Client: The target is a RelE/ParE family toxin from a type II toxin-antitoxin system of Corynebacterium variabile: MRFAQQDLKEYWLGGRLPRRVPPELRKRLSMKLATLAAVTSLEQLRIPPSNNLEKLRGDWDGYFSIRANQKYRIVFRWTEEGADDVDIIDYH

The starting nanobody is: QVQLQESGGGLVQAGGSLRLSCAASGHTYNLSSVGWFRQAPGKEREFVGAIILRTGRTSYADSVKDRFTISRDNAKNTVYLEMNNLKPEDTAVYYCAARDFNMSSDYGESEFDYWGQGTQVTVSS

This is the structural model for those sequences.
């Protein structure tokens, strides 16, 4: 699994939560990243339905997202090697 | 909460080259693309080109295609507009604009959330 930004990569490797991420999302972010690293197909992310797996468009053409909460989503590309260019963004 | 500042404008002779910079500061991590626009005296502001920050993919208006190149330096939060083979009709105030998470394929002015103050480019014959 590959990351778009260094701060989220460092978090995944055991570092501090990125400052741009609200502290209340720590546990859910870790859980969603672990799920993303473990799945072997994109369709597995449709469960649970609350992931709200979505194919993105426009500037984000070629990306997918899953929901972290009402405001934040985890965005990524899907490759033969799994999730790529992984990030968490304010979906607003 | 994103501020944009253009720099690098000035006077240049026709056939010359100039590089503009657009420095972004503030909450820049959510930006999806940066566009360049220009406005000549008495004319409407027009799209010049844009770059998608995550992929580096660029788009250009036909009038500047093959003469202008947009590039990025994500480490410096800066986007560049390299203008080559400049013509008097390229004389304008050049603006950079940025947009947050955006799924539109349209580069209209209304699709951009943040705007710089502009930098003057004057091309003499």
């Amino acid at each position: 699994m590959r990351f778009a930004q260094q701060d989220l990569k460092e978090y995944w490797l055991g570092g501090r939560l990125p400052r741009r991420v609200p502290p209340e999302l720590r546990k859910r972010l870790s859980m969603k990243l672990a799920t993303l690293a473990a799945v072997t197909s994109l369709e597995q992310l449709r469960i649970p339905p609350s992931n709200n797996l979505e194919k993105l468009r426009g500037d984000w053409d070629g990306y997918f997202s899953i929901r972290a909460n009402q405001k934040y989503r985890i965005v990524f590309r899907w490759t033969e090697e799994g999730a790529d260019d992984v990030d968490i963004i304010d979906y607003h | 909460q994103v501020q944009l500042q253009e720099s690098g404008g000035g006077l240049v002779q026709a056939g010359g080259s100039l590089r503009l910079s657009c420095a972004a500061s503030g909450h820049t991590y959510n930006l999806s693309s940066v566009g360049w626009f220009r406005q000549a005296p008495g004319k409407e502001r027009e799209f010049v080109g844009a770059i998608i920050l995550r992929t580096g993919r660029t788009s250009y208006a036909d009038s500047v295609k093959d003469r202008f190149t947009i590039s990025r330096d994500n480490a410096k939060n800066t986007v560049y507009l390299e203008m080559n083979n400049l013509k008097p009709e390229d004389t304008a105030v050049y603006y950079c604009a940025a947009r947050d998470f955006n799924m539109s394929s349209d580069y209209g002015e209304s699709e951009f959330d943040y705007w710089g103050q502009g930098t003057q480019v004057t091309v003499s014959s």

Where does it sit?

Consultant: On a site made mostly of loops, including target L56 through W60, Y63 and Y91, plus strand residues D87, I89 and D90. Numbering runs sequentially along each chain, with no antibody scheme. All structures and binding effects here come from computation, not measurement.

Client: The first candidate has Y29L and S33D, in CDR1. What happens?

Consultant: It scores far below the start, with no reliable pose. Originally, Y29 rests against target R20 and S33 hydrogen-bonds to target D59. Aspartate may repel D59, though losing the aromatic ring could also matter.

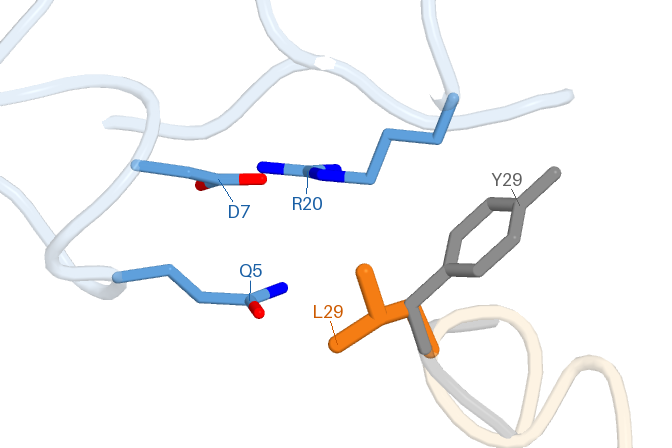
Y29L overlaid on the earlier pose near target Q5, D7 and R20, with the old side chain gray, the new orange and target residues blue. Throughout, dashed lines are the polar contacts of just the one model drawn; the text counts only contacts that most of the models share.

Client: And R99E, in CDR3?

Consultant: It is predicted to diminish binding sharply. R99 forms a salt bridge with target D59, and the candidate cannot be placed confidently. Reversing the charge probably turns attraction into repulsion.

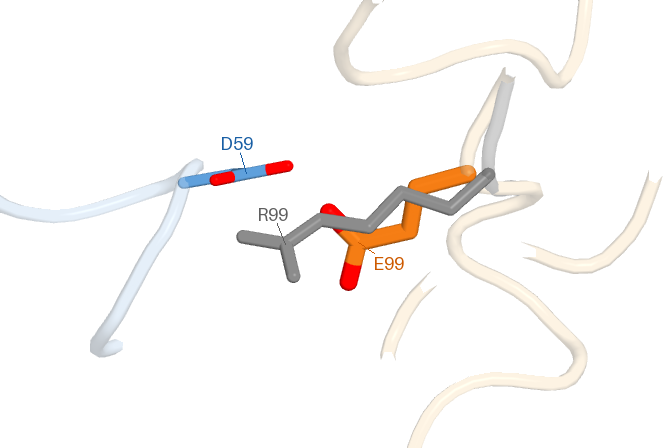
R99E overlaid on the earlier pose beside target D59.

Client: What about S104K, in the same loop?

Consultant: It scores about level, so the start remains the working design. Serine and lysine both merely graze target G58 and D59, apparently leaving the added charge little to do.

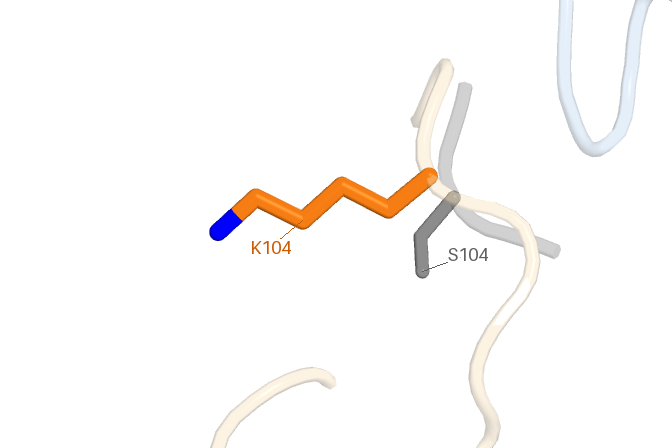
S104K, with no target residue near enough to draw.

Client: I52F in CDR2, with M103Q in CDR3?

Consultant: The pair is expected to enhance affinity greatly and becomes the working design. I52 touches target D59, while the larger F52 also reaches target W60. Q103 keeps methionine's contact with target L56 and backbone bond to G58, and adds hydrogen bonds to target Y91 and the backbone of target R57.

The binder's own R57 and Y107 gain hydrogen bonds to target D59, while S32 and N102 lose theirs. Both the ring and the new amide plausibly help, but their shares cannot be separated.

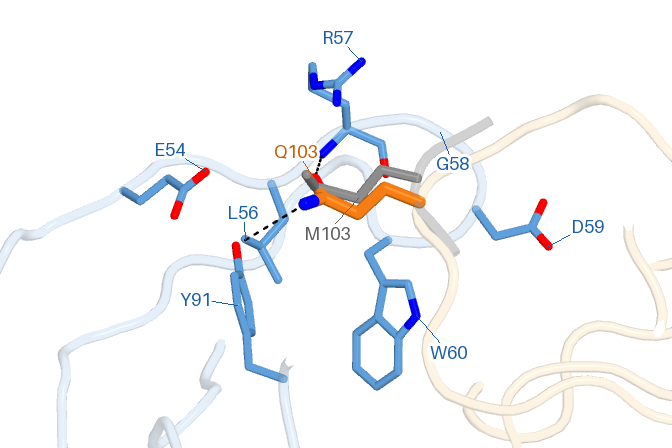
M103Q among target L56, R57, G58 and Y91.

Client: How about S32M, in CDR1, with F52Y?

Consultant: That candidate badly underperforms the working design in silico, and its pose is uncertain. S32 hydrogen-bonds to target W60, and F52 lies against target D59 and W60. Methionine's bulk or tyrosine's extra hydroxyl may crowd this patch.

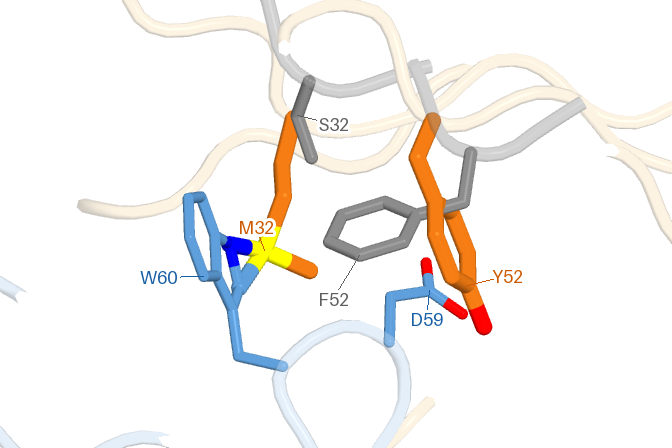
F52Y and S32M near target D59 and W60.

Client: N30T in CDR1, plus R54M in CDR2?

Consultant: It scores below the working design. T30 loses asparagine's hydrogen bond to the backbone of target D90. M54 still touches target A4, W60 and Y63, but gives up the D85 contact and the salt bridge to D87. Either missing polar link could be responsible.

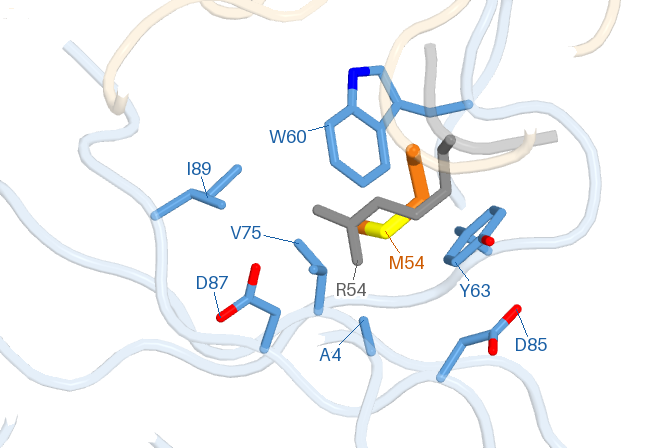
R54M among target A4, W60, Y63, D85 and D87.

Client: What of binder R57S in CDR2, with Y107F in CDR3?

Consultant: They are expected to reduce affinity greatly, and no dependable pose emerges. Both original residues hydrogen-bond to target D59, the arginine to its backbone. Serine may be too short to reach, and phenylalanine lacks the hydroxyl.

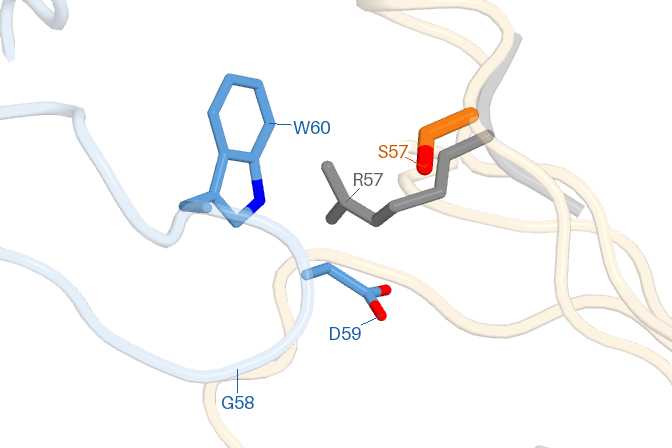
Binder R57S near target G58, D59 and W60.

Client: Suppose R54M comes with F101Y, in CDR3?

Consultant: The result scores far below the working design. M54 again loses target D85 and D87. F101 nestles among target L56, W60, I89 and Y91, whereas Y101 loses L56, and binder Y107 loses its bond to target D59. A hydroxyl may suit this hydrophobic patch poorly, though its effect is not isolated.

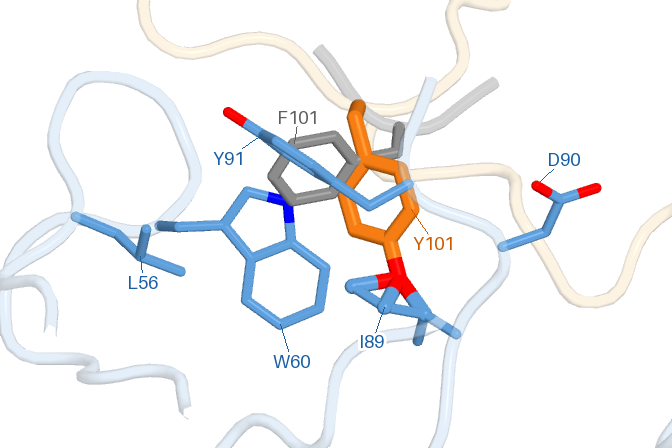
F101Y among target L56, W60, I89 and Y91.

Client: And F101Y with its neighbour N102L?

Consultant: This pair is predicted to diminish binding steeply, leaving no trustworthy pose. N102 only brushes target D59 and W60, so suspicion falls on disturbing F101's packing, but leucine may contribute.

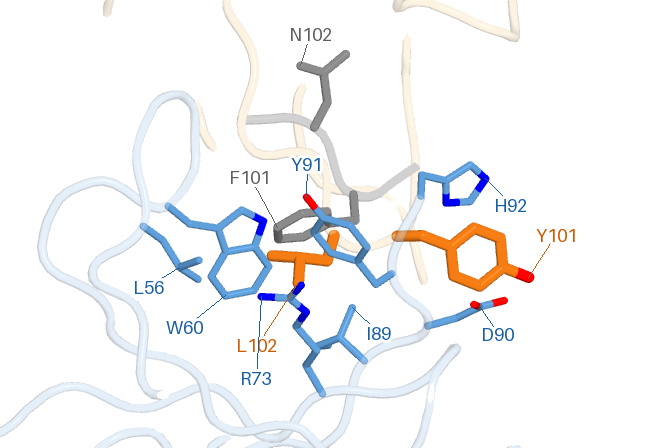
F101Y and N102L near target L56, W60, I89 and Y91.

Client: What does F101H do alone?

Consultant: It underperforms in silico. Histidine keeps target W60, I89 and Y91 but loses L56. Binder S32 and N102 regain bonds to target D59, while Y107 loses its own. The patch seems to prefer a fully nonpolar ring, which also fits the tyrosine candidates.

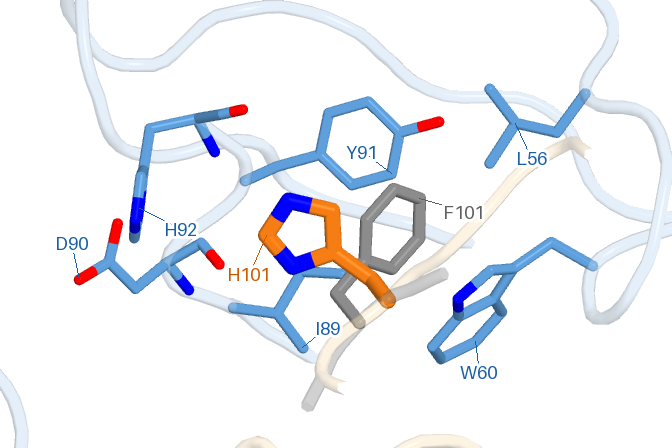
F101H among target L56, W60, I89 and Y91.

Client: And R54Y alone?

Consultant: It is predicted to boost binding and joins the working design. Tyrosine stays against target A4, W60 and D87, trading the salt bridge for a hydrogen bond to D87. Binder T55 now touches target Y63, N102 makes a backbone hydrogen bond with target W60, and Y107 leans on target D59. A ring with a polar tip seems to supply both packing and the D87 link that methionine lacks.

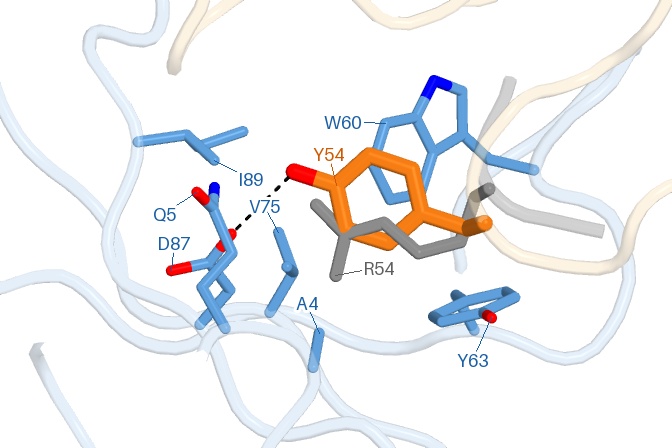
R54Y near target A4, W60, Y63 and D87.

Client: S104R with Y107W?

Consultant: In silico it underperforms heavily, without a reliable pose. Since position 104 tolerates lysine, the likelier cause is tryptophan, which is bulkier than Y107 and lacks its hydroxyl for bonding to target D59.

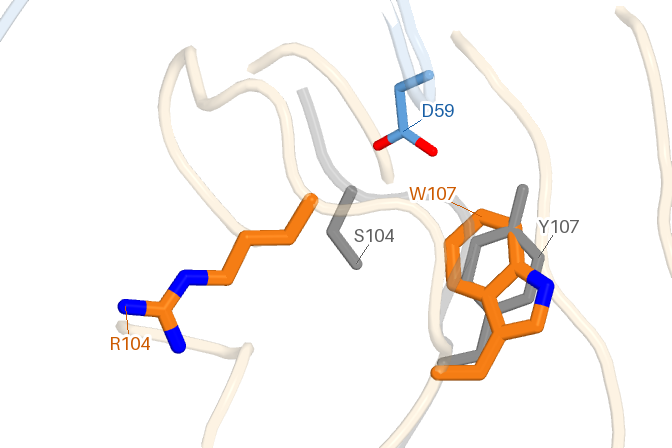
S104R and Y107W beside target D59.

Client: S33N in CDR1, with G108S in CDR3?

Consultant: This candidate scores above the working design and takes its place. N33 hydrogen-bonds to target D59 as serine does, and neither residue at 108 makes lasting contact with the target. The contacts do not explain the gain.

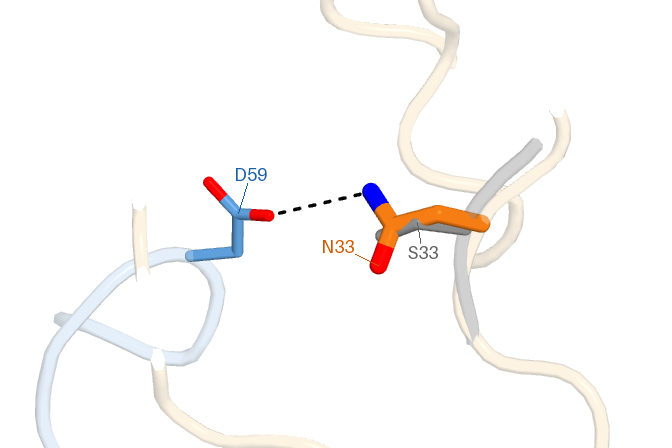
S33N beside target D59.

Client: How do F52T and S105H fare?

Consultant: They are expected to reduce affinity markedly, and the pose becomes uncertain. F52 by now covers target D59, W60 and Y63, which a small threonine probably cannot. S105, in CDR3, only skims target G58 and D59, though histidine there could interfere.

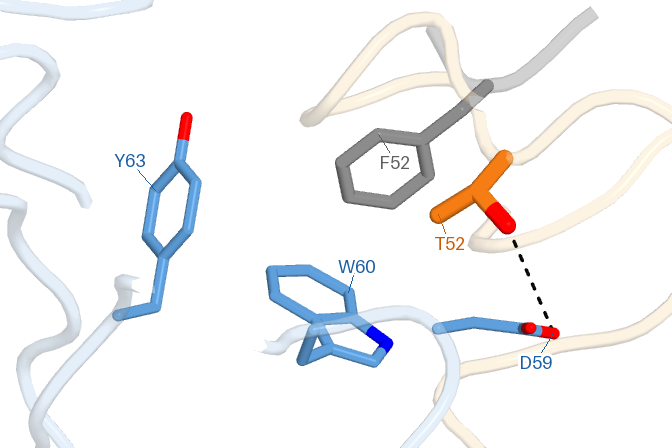
F52T near target D59, W60 and Y63.

Client: Y29N together with R99L?

Consultant: It scores far below the working design, with no convincing placement. Y29 lies against target Q5 and R20, with a backbone hydrogen bond to Q5, and asparagine offers less surface. Leucine cannot form R99's salt bridge to target D59. Either loss could matter.

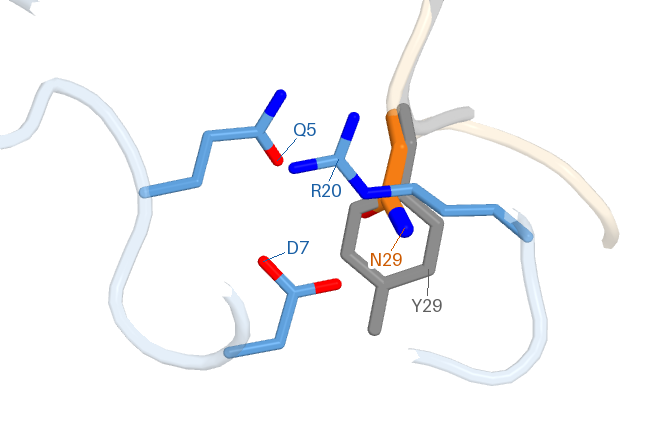
Y29N overlaid on the earlier pose near target Q5, D7 and R20.

Client: What about Y107R?

Consultant: That replacement is predicted to diminish binding greatly, and gives no dependable pose. Y107 both touches and hydrogen-bonds to target D59. A positive charge apparently cannot substitute for that ring and hydroxyl, even beside an acid.

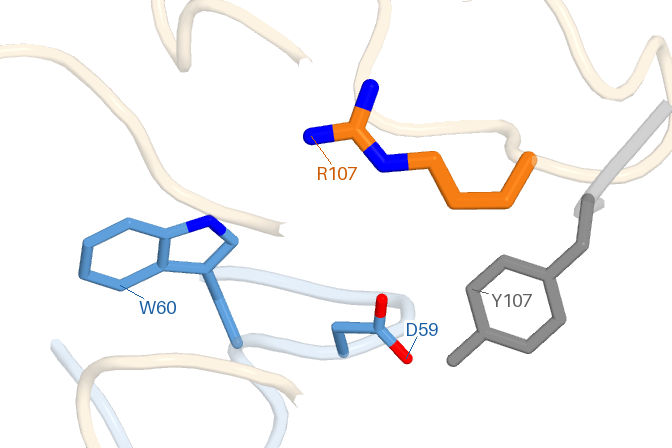
Y107R overlaid on the earlier pose near target D59 and W60.

Client: And F52P?

Consultant: It underperforms by a wide margin in silico. Proline keeps target D59 but loses W60 and Y63. Binder Y29 also lets go of target Q5, and Y54 of target A4. Binder S32 and N33 gain contact with D59, but that seems not to offset the missing ring, and proline may also distort CDR2.

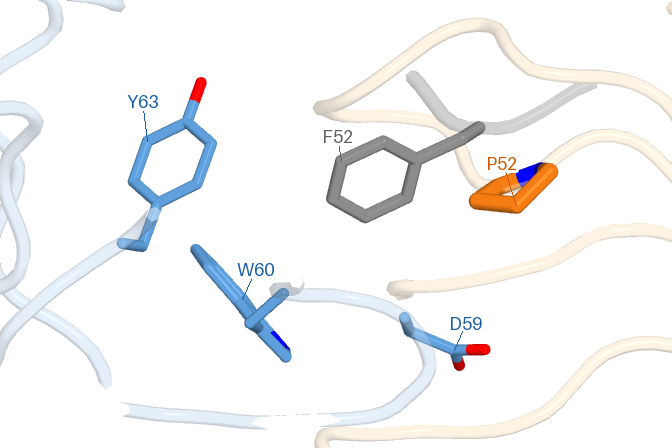
F52P near target D59, W60 and Y63.

Client: Which design comes out best overall?

Consultant: The one carrying S33N, I52F, R54Y, M103Q and G108S. It scores far above the start and has a confidently predicted interface: QVQLQESGGGLVQAGGSLRLSCAASGHTYNLSNVGWFRQAPGKEREFVGAIFLYTGRTSYADSVKDRFTISRDNAKNTVYLEMNNLKPEDTAVYYCAARDFNQSSDYSESEFDYWGQGTQVTVSS

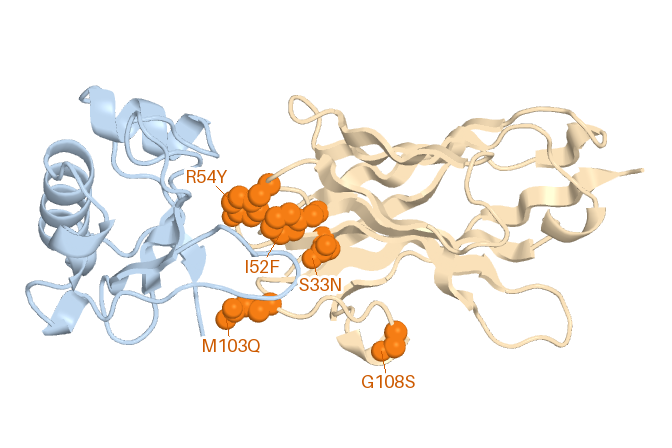
The final complex, with the target pale blue, the binder pale orange and side chains that differ from the start as orange spheres.

Client: So what does this target want from a binder?

Consultant: The predictions favor surrounding target D59 with polar partners: a salt bridge from binder R99 and hydrogen bonds from binder N33, R57 and Y107. Around target W60 they favor aromatic rings, with phenylalanine at binder positions 52 and 101, and tyrosine at 54, where it also bonds to target D87. Binder Q103 adds an amide that reaches target Y91 and the nearby backbone, while Y29 and N30 contact target R20 and D90, though none of those three is changed alone.

They disfavor acidic side chains near target D59, a polar ring at binder 101, losing the ring at 52, and replacing tyrosine at 107. Added positive charge brings no predicted benefit at 104, which hardly meets the target.